# Editing a minibinder against EACC1

The target is effector-associated constant component EACC1 from Luteipulveratus sp. YIM 133132.

Target sequence: MEPTPIQLTIVPGSNRYDEDDERWYGQVAGLRTELASQVGLAPPSPGPPGTKGLLDETIVALGTSGAITATVEIVRMFLARDRTRTVDLVWTDAQGQERRFHATADNASDDTLTPVVESIAKQVASS

Starting minibinder: MTEEEARAHYDWSVRKTKEWMAEVLKEGKTPKSARRYKRGLAELKLADEIYPANLELVARQAAA

Computed backbone of the complex, before any changes:
């Protein structure tokens, strides 16, 4: 059985719009479509059946440097276009603990996001 | 990414969304639940758009 690349869950959020606001979920759709075409959207790894009602969850596999670069660029641009947007990056570390990084326009520069996403992806390399 | 993974994502997305919409219907008829149901319909439409985007990536990776 081959090791699976680490999955990163990307959860966009808004300080302005409710999740059922068409203006918001249109923006989320754009983000998810761009991630799909550049990175690929993965199904969840084995876990509980169904979801807890989070339709905005977006899962990518960080198996290549191209996937890492594209993910960073897409998230950074999404946050840069509107300061009311947020993104939570969620993953499971090597000890099985859920980890989360909250990204906003204030902390989503290349200098900040790239090391975070690379650090997440490198956890898979030690397996 | 493989075609199998792209298909699994599509199947999961549709199942998740339909299950979520079924729960919304149990909330009763309110303006809020109507907006939530409409969001579910948009998610089903999006799943139909994401699947070809995933397949396009699979094709690019196979050609490389």
């Amino acid at each position: 059985m081959e090791p699976t690349p680490i999955q990163l869950t990307i959860v966009p959020g808004s300080n302005r719009y409710d999740e059922d606001d068409e203006r918001w979920y249109g923006q989320v759709a754009g983000l998810r479509t761009e991630l799909a075409s550049q990175v690929g959207l993965a199904p969840p790894s084995p876990g509980p059946p169904g979801t807890k009602g989070l339709l905005d969850e977006t899962i990518v596999a960080l198996g290549t440097s191209g996937a890492i670069t594209a993910t960073v660029e897409i998230v950074r641009m999404f946050l840069a276009r509107d300061r009311t947007r947020t993104v939570d990056l969620v993953w499971t570390d090597a000890q099985g603990q859920e980890r989360r990084f909250h990204a906003t326009a204030d902390n989503a520069s290349d200098d900040t996001l790239t090391p975070v996403v690379e650090s997440i992806a490198k956890q898979v390399a030690s397996s | 990414m493989t075609e199998e993974e792209a298909r699994a994502h599509y199947d999961w997305s549709v199942r998740k969304t339909k299950e979520w919409m079924a729960e919304v219907l149990k909330e009763g008829k309110t303006p809020k639940s109507a907006r939530r149901y409409k969001r579910g319909l948009a998610e089903l439409k999006l799943a139909d758009e994401i699947y070809p985007a995933n397949l396009e990536l699979v094709a690019r990776q196979a050609a490389a």

All structures and binding outcomes here are computed predictions, not laboratory measurements.

## Both binder helices and the target's Y25–R32 surface

Round 1 changes W to Y at position 20 and A to I at position 53, and is predicted to strengthen binding. In the binder's first helix, Y20 rests on target L55, as the tryptophan did. In the second, I53 keeps alanine's contacts with target A36 and S37. Its larger hydrocarbon side chain may cover these small residues better, but neither edit is tested alone. Both enter the running best.

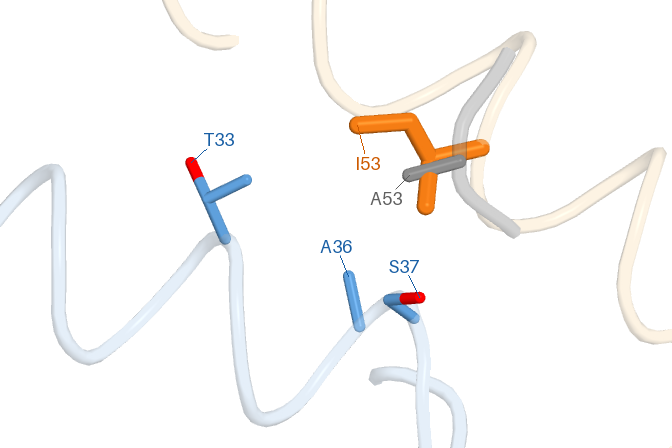
A to I at position 53 beside target T33, A36 and S37; close-ups show old side chains in gray, new ones in orange and target residues in blue. In every panel, a dashed line is a polar contact in that particular model; only those that persist from model to model count as bonds in the text.

Round 2 changes E to F at position 43, in the second helix, and predicted affinity increases. The glutamate formed a salt bridge with target R32 and touched L55, but also lay near the like-charged D56. Phenylalanine packs against target Y25, V28, R32 and L55. Filling this largely nonpolar patch and removing the repulsion apparently outweigh the salt bridge. F43 joins the running best.

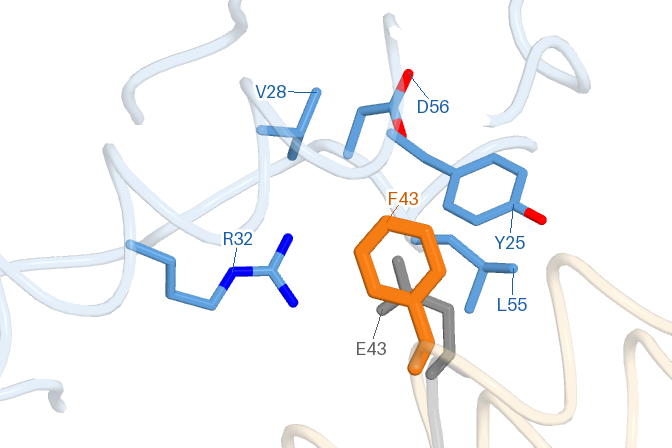
E to F at position 43, with target Y25, V28, R32, L55 and D56.

Round 3 pairs H to Y at position 9 with N to Q at position 54, for a predicted gain. Y9, in the first helix, lies against the same target loop residues as histidine: L41, A42 and P43. Q54, in the second, preserves asparagine's hydrogen bond to the target L41 backbone and also reaches A36. The broader ring, the longer amide or both could be responsible. Both are carried forward.

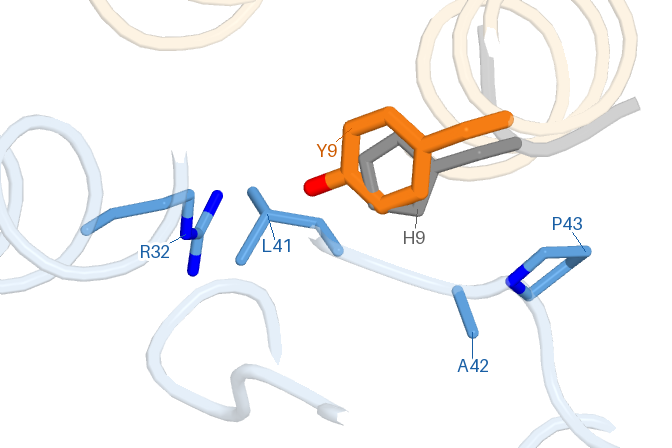
H to Y at position 9, with target R32, L41, A42 and P43.

## The target's acidic loop and neighboring helix

Round 4 combines R to I at position 39 with L to V at position 46. Predicted affinity is far lower, and no reliable bound structure emerges. In the running best, binder R39 forms salt bridges with target E19 and D56, hydrogen-bonds to the E19 backbone and lies against D20, Y25 and L55. Binder L46, further along the same helix, touches target A29 and R32. Isoleucine cannot supply those polar bonds and valine has less reach, so either could contribute.

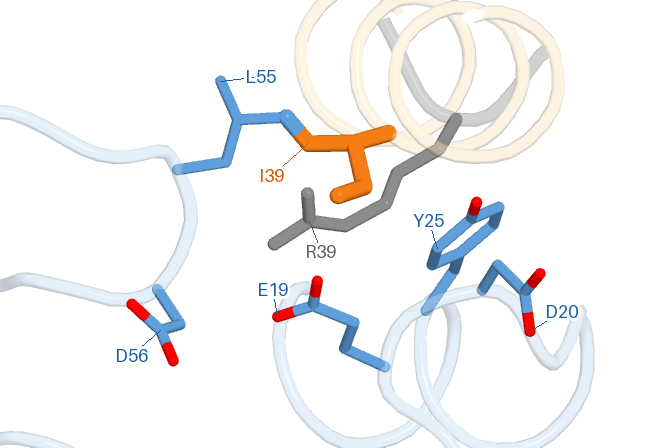
R to I at position 39, with target E19, D20, Y25, L55 and D56.

Round 5 tries R to Q at position 39 and L to R at position 46. The predicted loss is large, again without a dependable pose. Glutamine can hydrogen-bond but lacks the charge to pair with the target's acids, while the new arginine may be repelled by target R32.

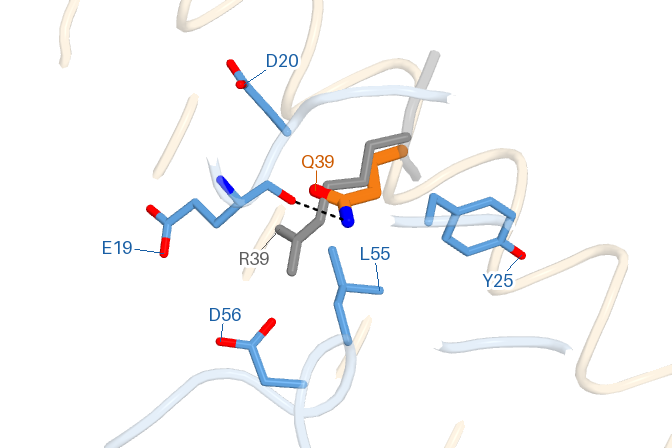
R to Q at position 39, with target E19, D20, Y25, L55 and D56.

## The target's L55 patch and L41 loop

In round 6, F to M at position 43 and Q to R at position 54 are predicted to weaken binding greatly. With the complex uncertain, any explanation is tentative. Flexible methionine may fill the patch between target Y25 and L55 less well than a ring, and arginine may not fit where glutamine bonds to target L41.

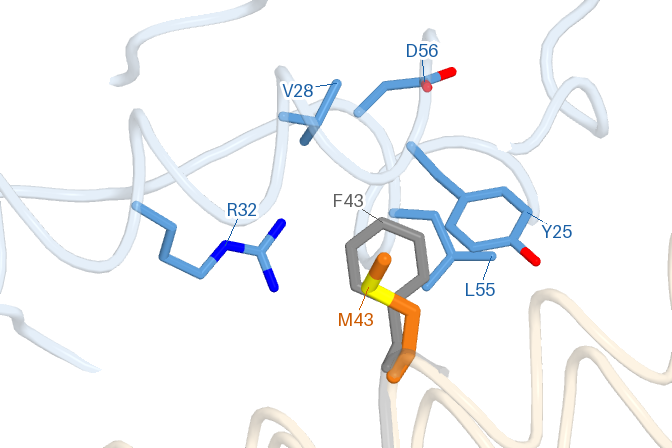
F to M at position 43, with target Y25, V28, R32, L55 and D56.

Round 7 changes only Q to V at position 54. Predicted affinity decreases sharply, and the binder has no convincing placement. Valine's side chain cannot hydrogen-bond to the target L41 backbone as asparagine and glutamine both do, which suggests that this bond helps anchor the second helix.

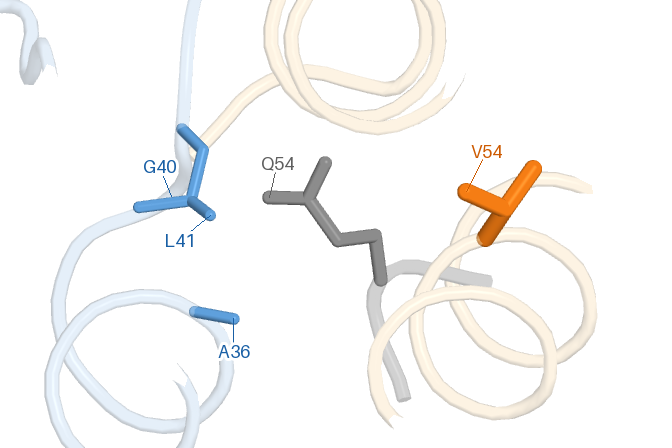
Q to V at position 54, overlaid on the earlier pose, with target A36, G40 and L41.

Round 8 changes Y to W at position 9, leaving predicted affinity about the same. Tryptophan covers target L41, A42 and P43 just as tyrosine does. The loop seems to accommodate a larger ring without rewarding it, and the running best keeps Y9.

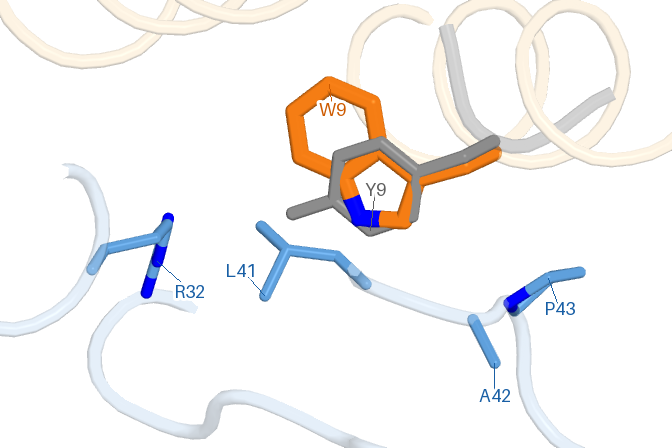
Y to W at position 9, with target R32, L41, A42 and P43.

Round 9 changes F to L at position 43, and predicted affinity is lower. Leucine retains target L55 but loses Y25, V28 and R32, and binder R39 gives up its salt bridge to target E19. Being nonpolar is apparently not enough here: the ring's reach across the patch seems to matter.

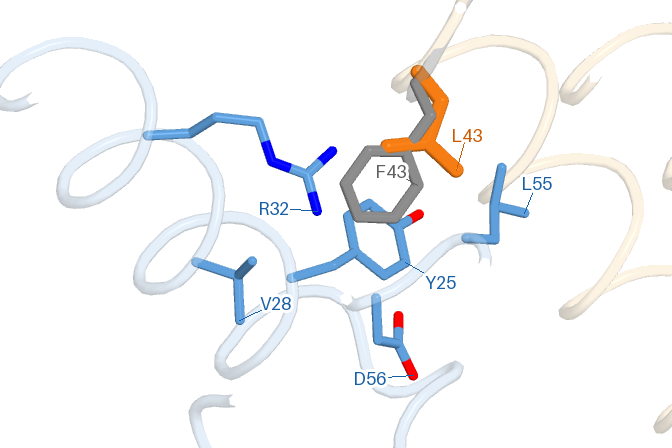
F to L at position 43, with target Y25, V28, R32, L55 and D56.

## Around target Y25 and P44

Round 10 makes R to Y at position 39 and L to A at position 46, giving a large predicted loss. No trustworthy pose remains to inspect. Tyrosine offers bulk but no charge for target E19 and D56, and alanine probably leaves a gap over target A29 and R32. Their effects cannot be separated.

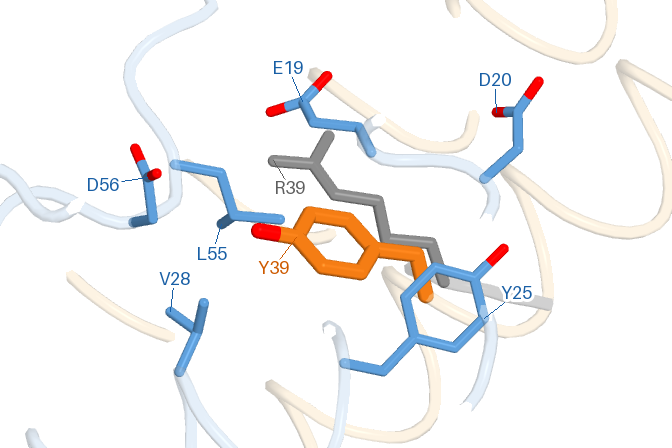
R to Y at position 39, with target E19, D20, Y25, V28, L55 and D56.

Round 11 introduces E to K at position 19 and A to L at position 42, with essentially no change in predicted affinity. Binder position 19 has no lasting target contact with either charge. L42 touches target Y25, as alanine did, and adds a hydrogen bond to it involving the backbone. Binder R39 meanwhile loses its contact with that tyrosine, so the changes may offset each other. Neither edit is kept.

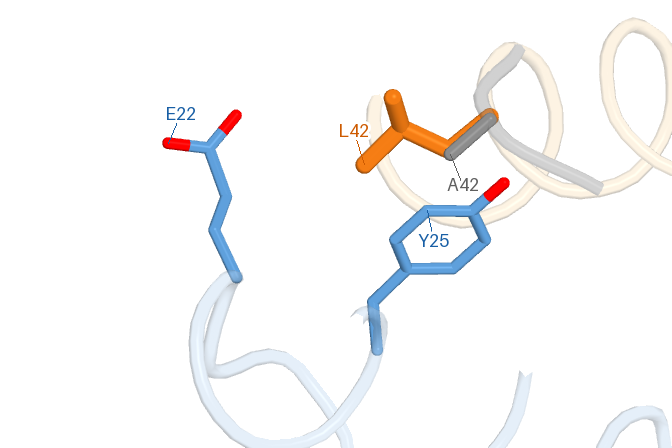
A to L at position 42, with target E22 and Y25.

Round 12 changes W to Y at position 12 and G to P at position 28. Predicted affinity falls steeply, leaving the binding arrangement unresolved. Binder W12 lies against target P43 and P44, which a smaller ring may cover less well. Binder G28 makes no steady target contact, but it sits in the loop between the helices, where rigid proline could distort the fold.

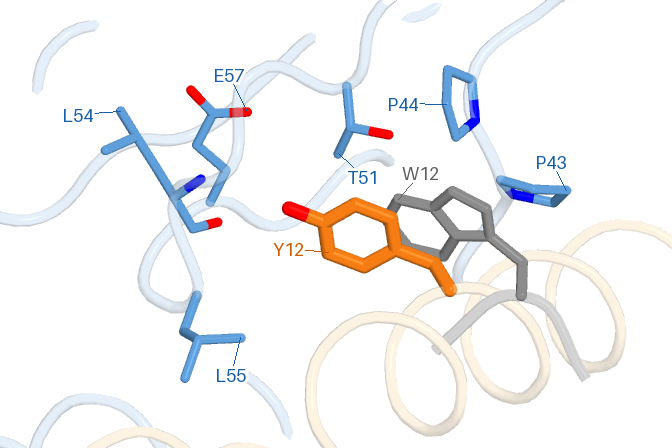
W to Y at position 12, overlaid on the earlier pose, with target P43, P44, T51, L54, L55 and E57.

## Along the target helix from A29 to S37

Round 13 changes L to F at position 46 and is predicted to weaken binding. The ring keeps target A29 but trades R32 for Y25, and binder K32 stops packing against target D20. Leucine's shape probably fits the space beside target R32 better.

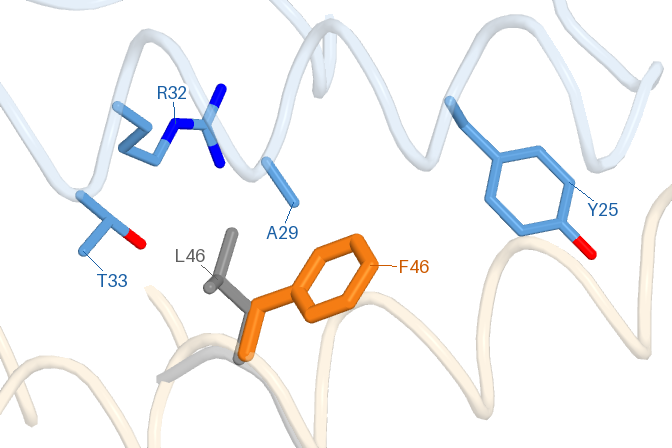
L to F at position 46, with target Y25, A29, R32 and T33.

Round 14 brings L to V at position 57 and R to V at position 60. Predicted affinity is much lower, with no well-defined complex. Binder L57 only grazes target A36, S37, V39 and G40, whereas binder R60 hydrogen-bonds to the target S37 backbone. Valine cannot replace that bond, and its branching near the backbone could also destabilize this end of the binder's helix.

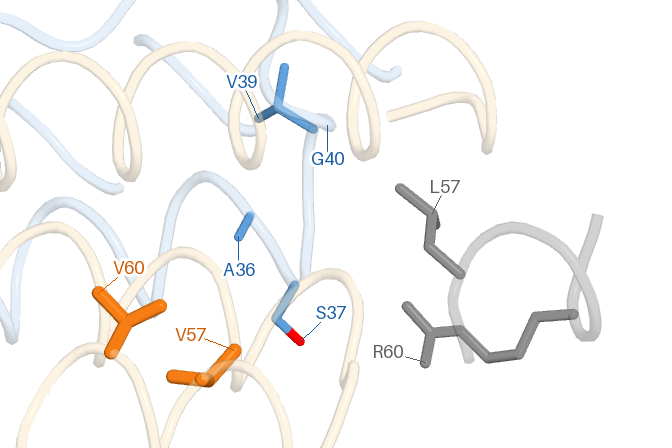
L to V at position 57 and R to V at position 60, overlaid on the earlier pose, with target A36, S37, V39 and G40.

## The target's loops and central surface

Round 15 couples Y to M at position 9 with A to L at position 42. The result is a large predicted loss and an uncertain pose. L42, beside target Y25, was tolerated in round 11, so suspicion falls on removing the ring from target L41, A42 and P43. The methionine is not tested alone, however.

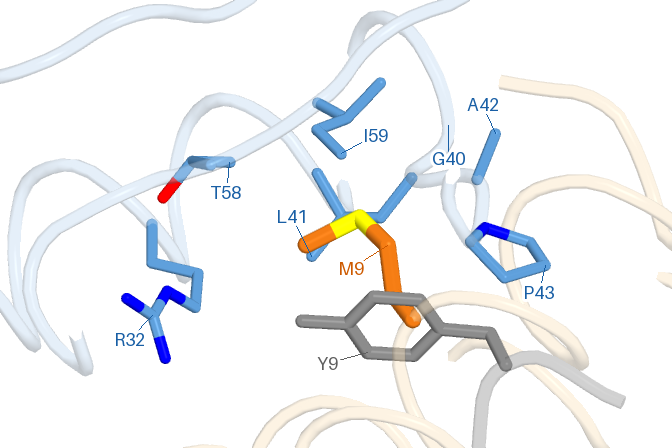
Y to M at position 9, overlaid on the earlier pose, with target R32, G40, L41, A42, P43, T58 and I59.

Round 16 changes R to H at position 39, and predicted affinity decreases greatly. Histidine keeps the hydrogen bond to the target E19 backbone and the contact with D20. It loses the salt bridges to E19 and D56 and the packing on Y25 and L55, while binder K32 loses its salt bridge to target D20. Shorter and mostly neutral, histidine seems unable to span the site. This single edit also suggests that removing R39 contributed in rounds 4, 5 and 10.

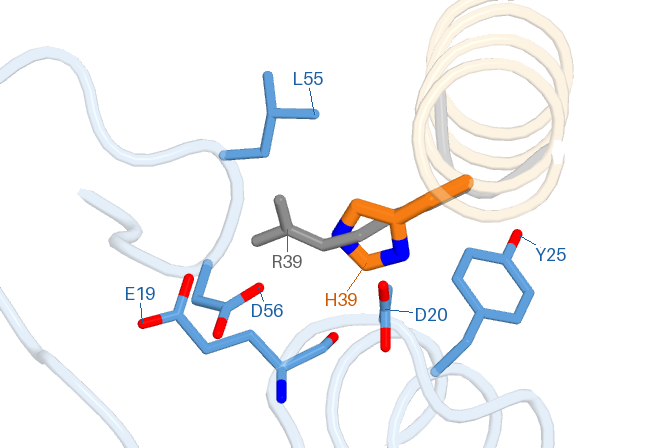
R to H at position 39, with target E19, D20, Y25, L55 and D56.

Round 17 tests Y to H at position 9 and I to Y at position 50, which are predicted to weaken binding severely. No credible pose results. Earlier designs held H9 against the target's L41 loop, so the likelier cause is tyrosine crowding the spot where binder I50 meets target R32, T33 and A36. Both edits may contribute.

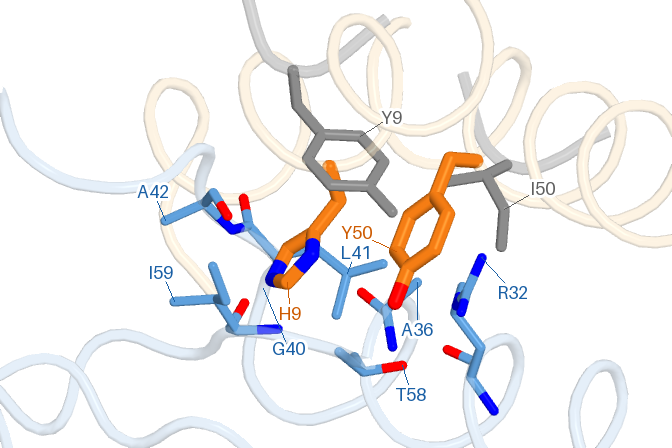
Y to H at position 9 and I to Y at position 50, overlaid on the earlier pose, with target R32, A36, G40, L41, A42, T58 and I59.

Round 18 joins Y to F at position 20 with F to L at position 43, for a predicted loss. F20 still rests on target L55, while L43 again loses target Y25, V28 and R32. Salt bridges around target D20 also rearrange. The resemblance to round 9 suggests that leucine accounts for the result, with little evidence that the hydroxyl of binder Y20 matters.

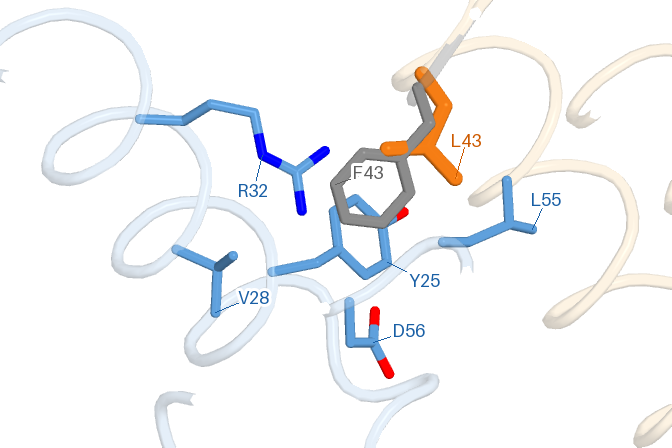
F to L at position 43, with target Y25, V28, R32, L55 and D56.

Round 19 changes Y to F at position 9 and L to D at position 46. Predicted affinity is far lower. F9 keeps tyrosine's contacts with the target loop. D46 replaces leucine's packing on target A29 and R32 with a salt bridge to R32, and binder F43 loses target Y25, V28 and R32. The charge probably disrupts the nonpolar center, echoing round 2, where packing was preferred to a salt bridge with the same arginine.

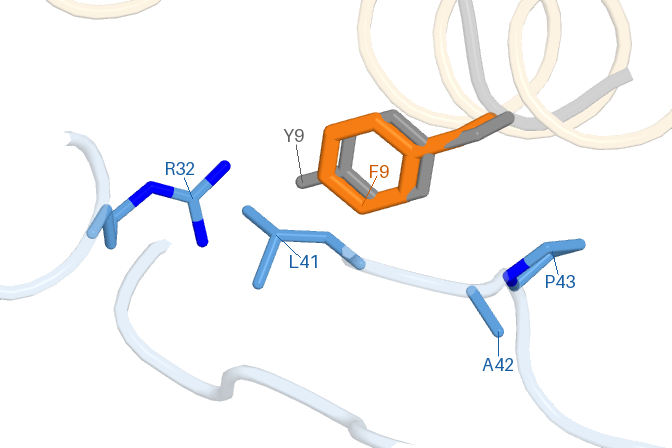
Y to F at position 9, with target R32, L41, A42 and P43.

## What the target wants from a binder

The overall best is the round 3 design, carrying Y9, Y20, F43, I53 and Q54. Its predicted affinity is far higher than the starting design's, and its interface is modelled with confidence.

Final sequence: MTEEEARAYYDWSVRKTKEYMAEVLKEGKTPKSARRYKRGLAFLKLADEIYPIQLELVARQAAA

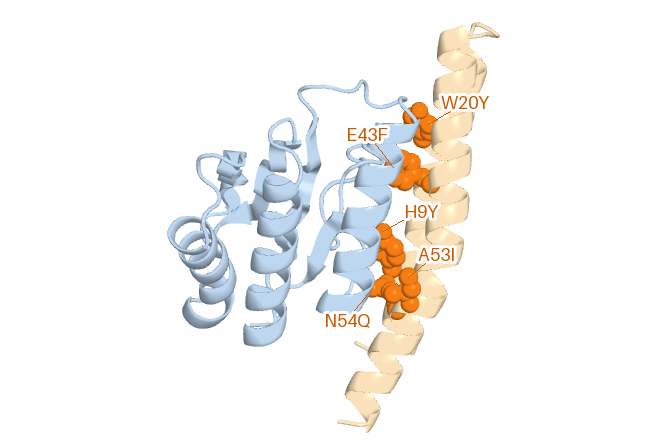
The final complex, with the target in pale blue, the binder in pale orange and side chains that differ from the start as orange spheres.

The predictions favor a nonpolar center on the binder's second helix: phenylalanine at 43 across target Y25, V28, R32 and L55, and leucine at 46 over target A29 and R32. Isoleucines at 50 and 53 continue this strip, though neither is tested alone.

Polar anchors flank that center. Binder position 39 favors arginine's length and charge for reaching target E19 and D56, with binder K32, R35 and R36 also pairing with the acidic loop. Position 54 favors an amide that bonds to the target L41 backbone. On the first helix, tyrosine or tryptophan at 9 suits the target's L41–P43 loop. Binder W12, Y20 and R60 look worth keeping, on evidence from paired edits only.

The predictions argue against replacing binder R39, shrinking F43, enlarging L46 to a ring or putting valine at 54. They also discourage trading central packing for a salt bridge with target R32.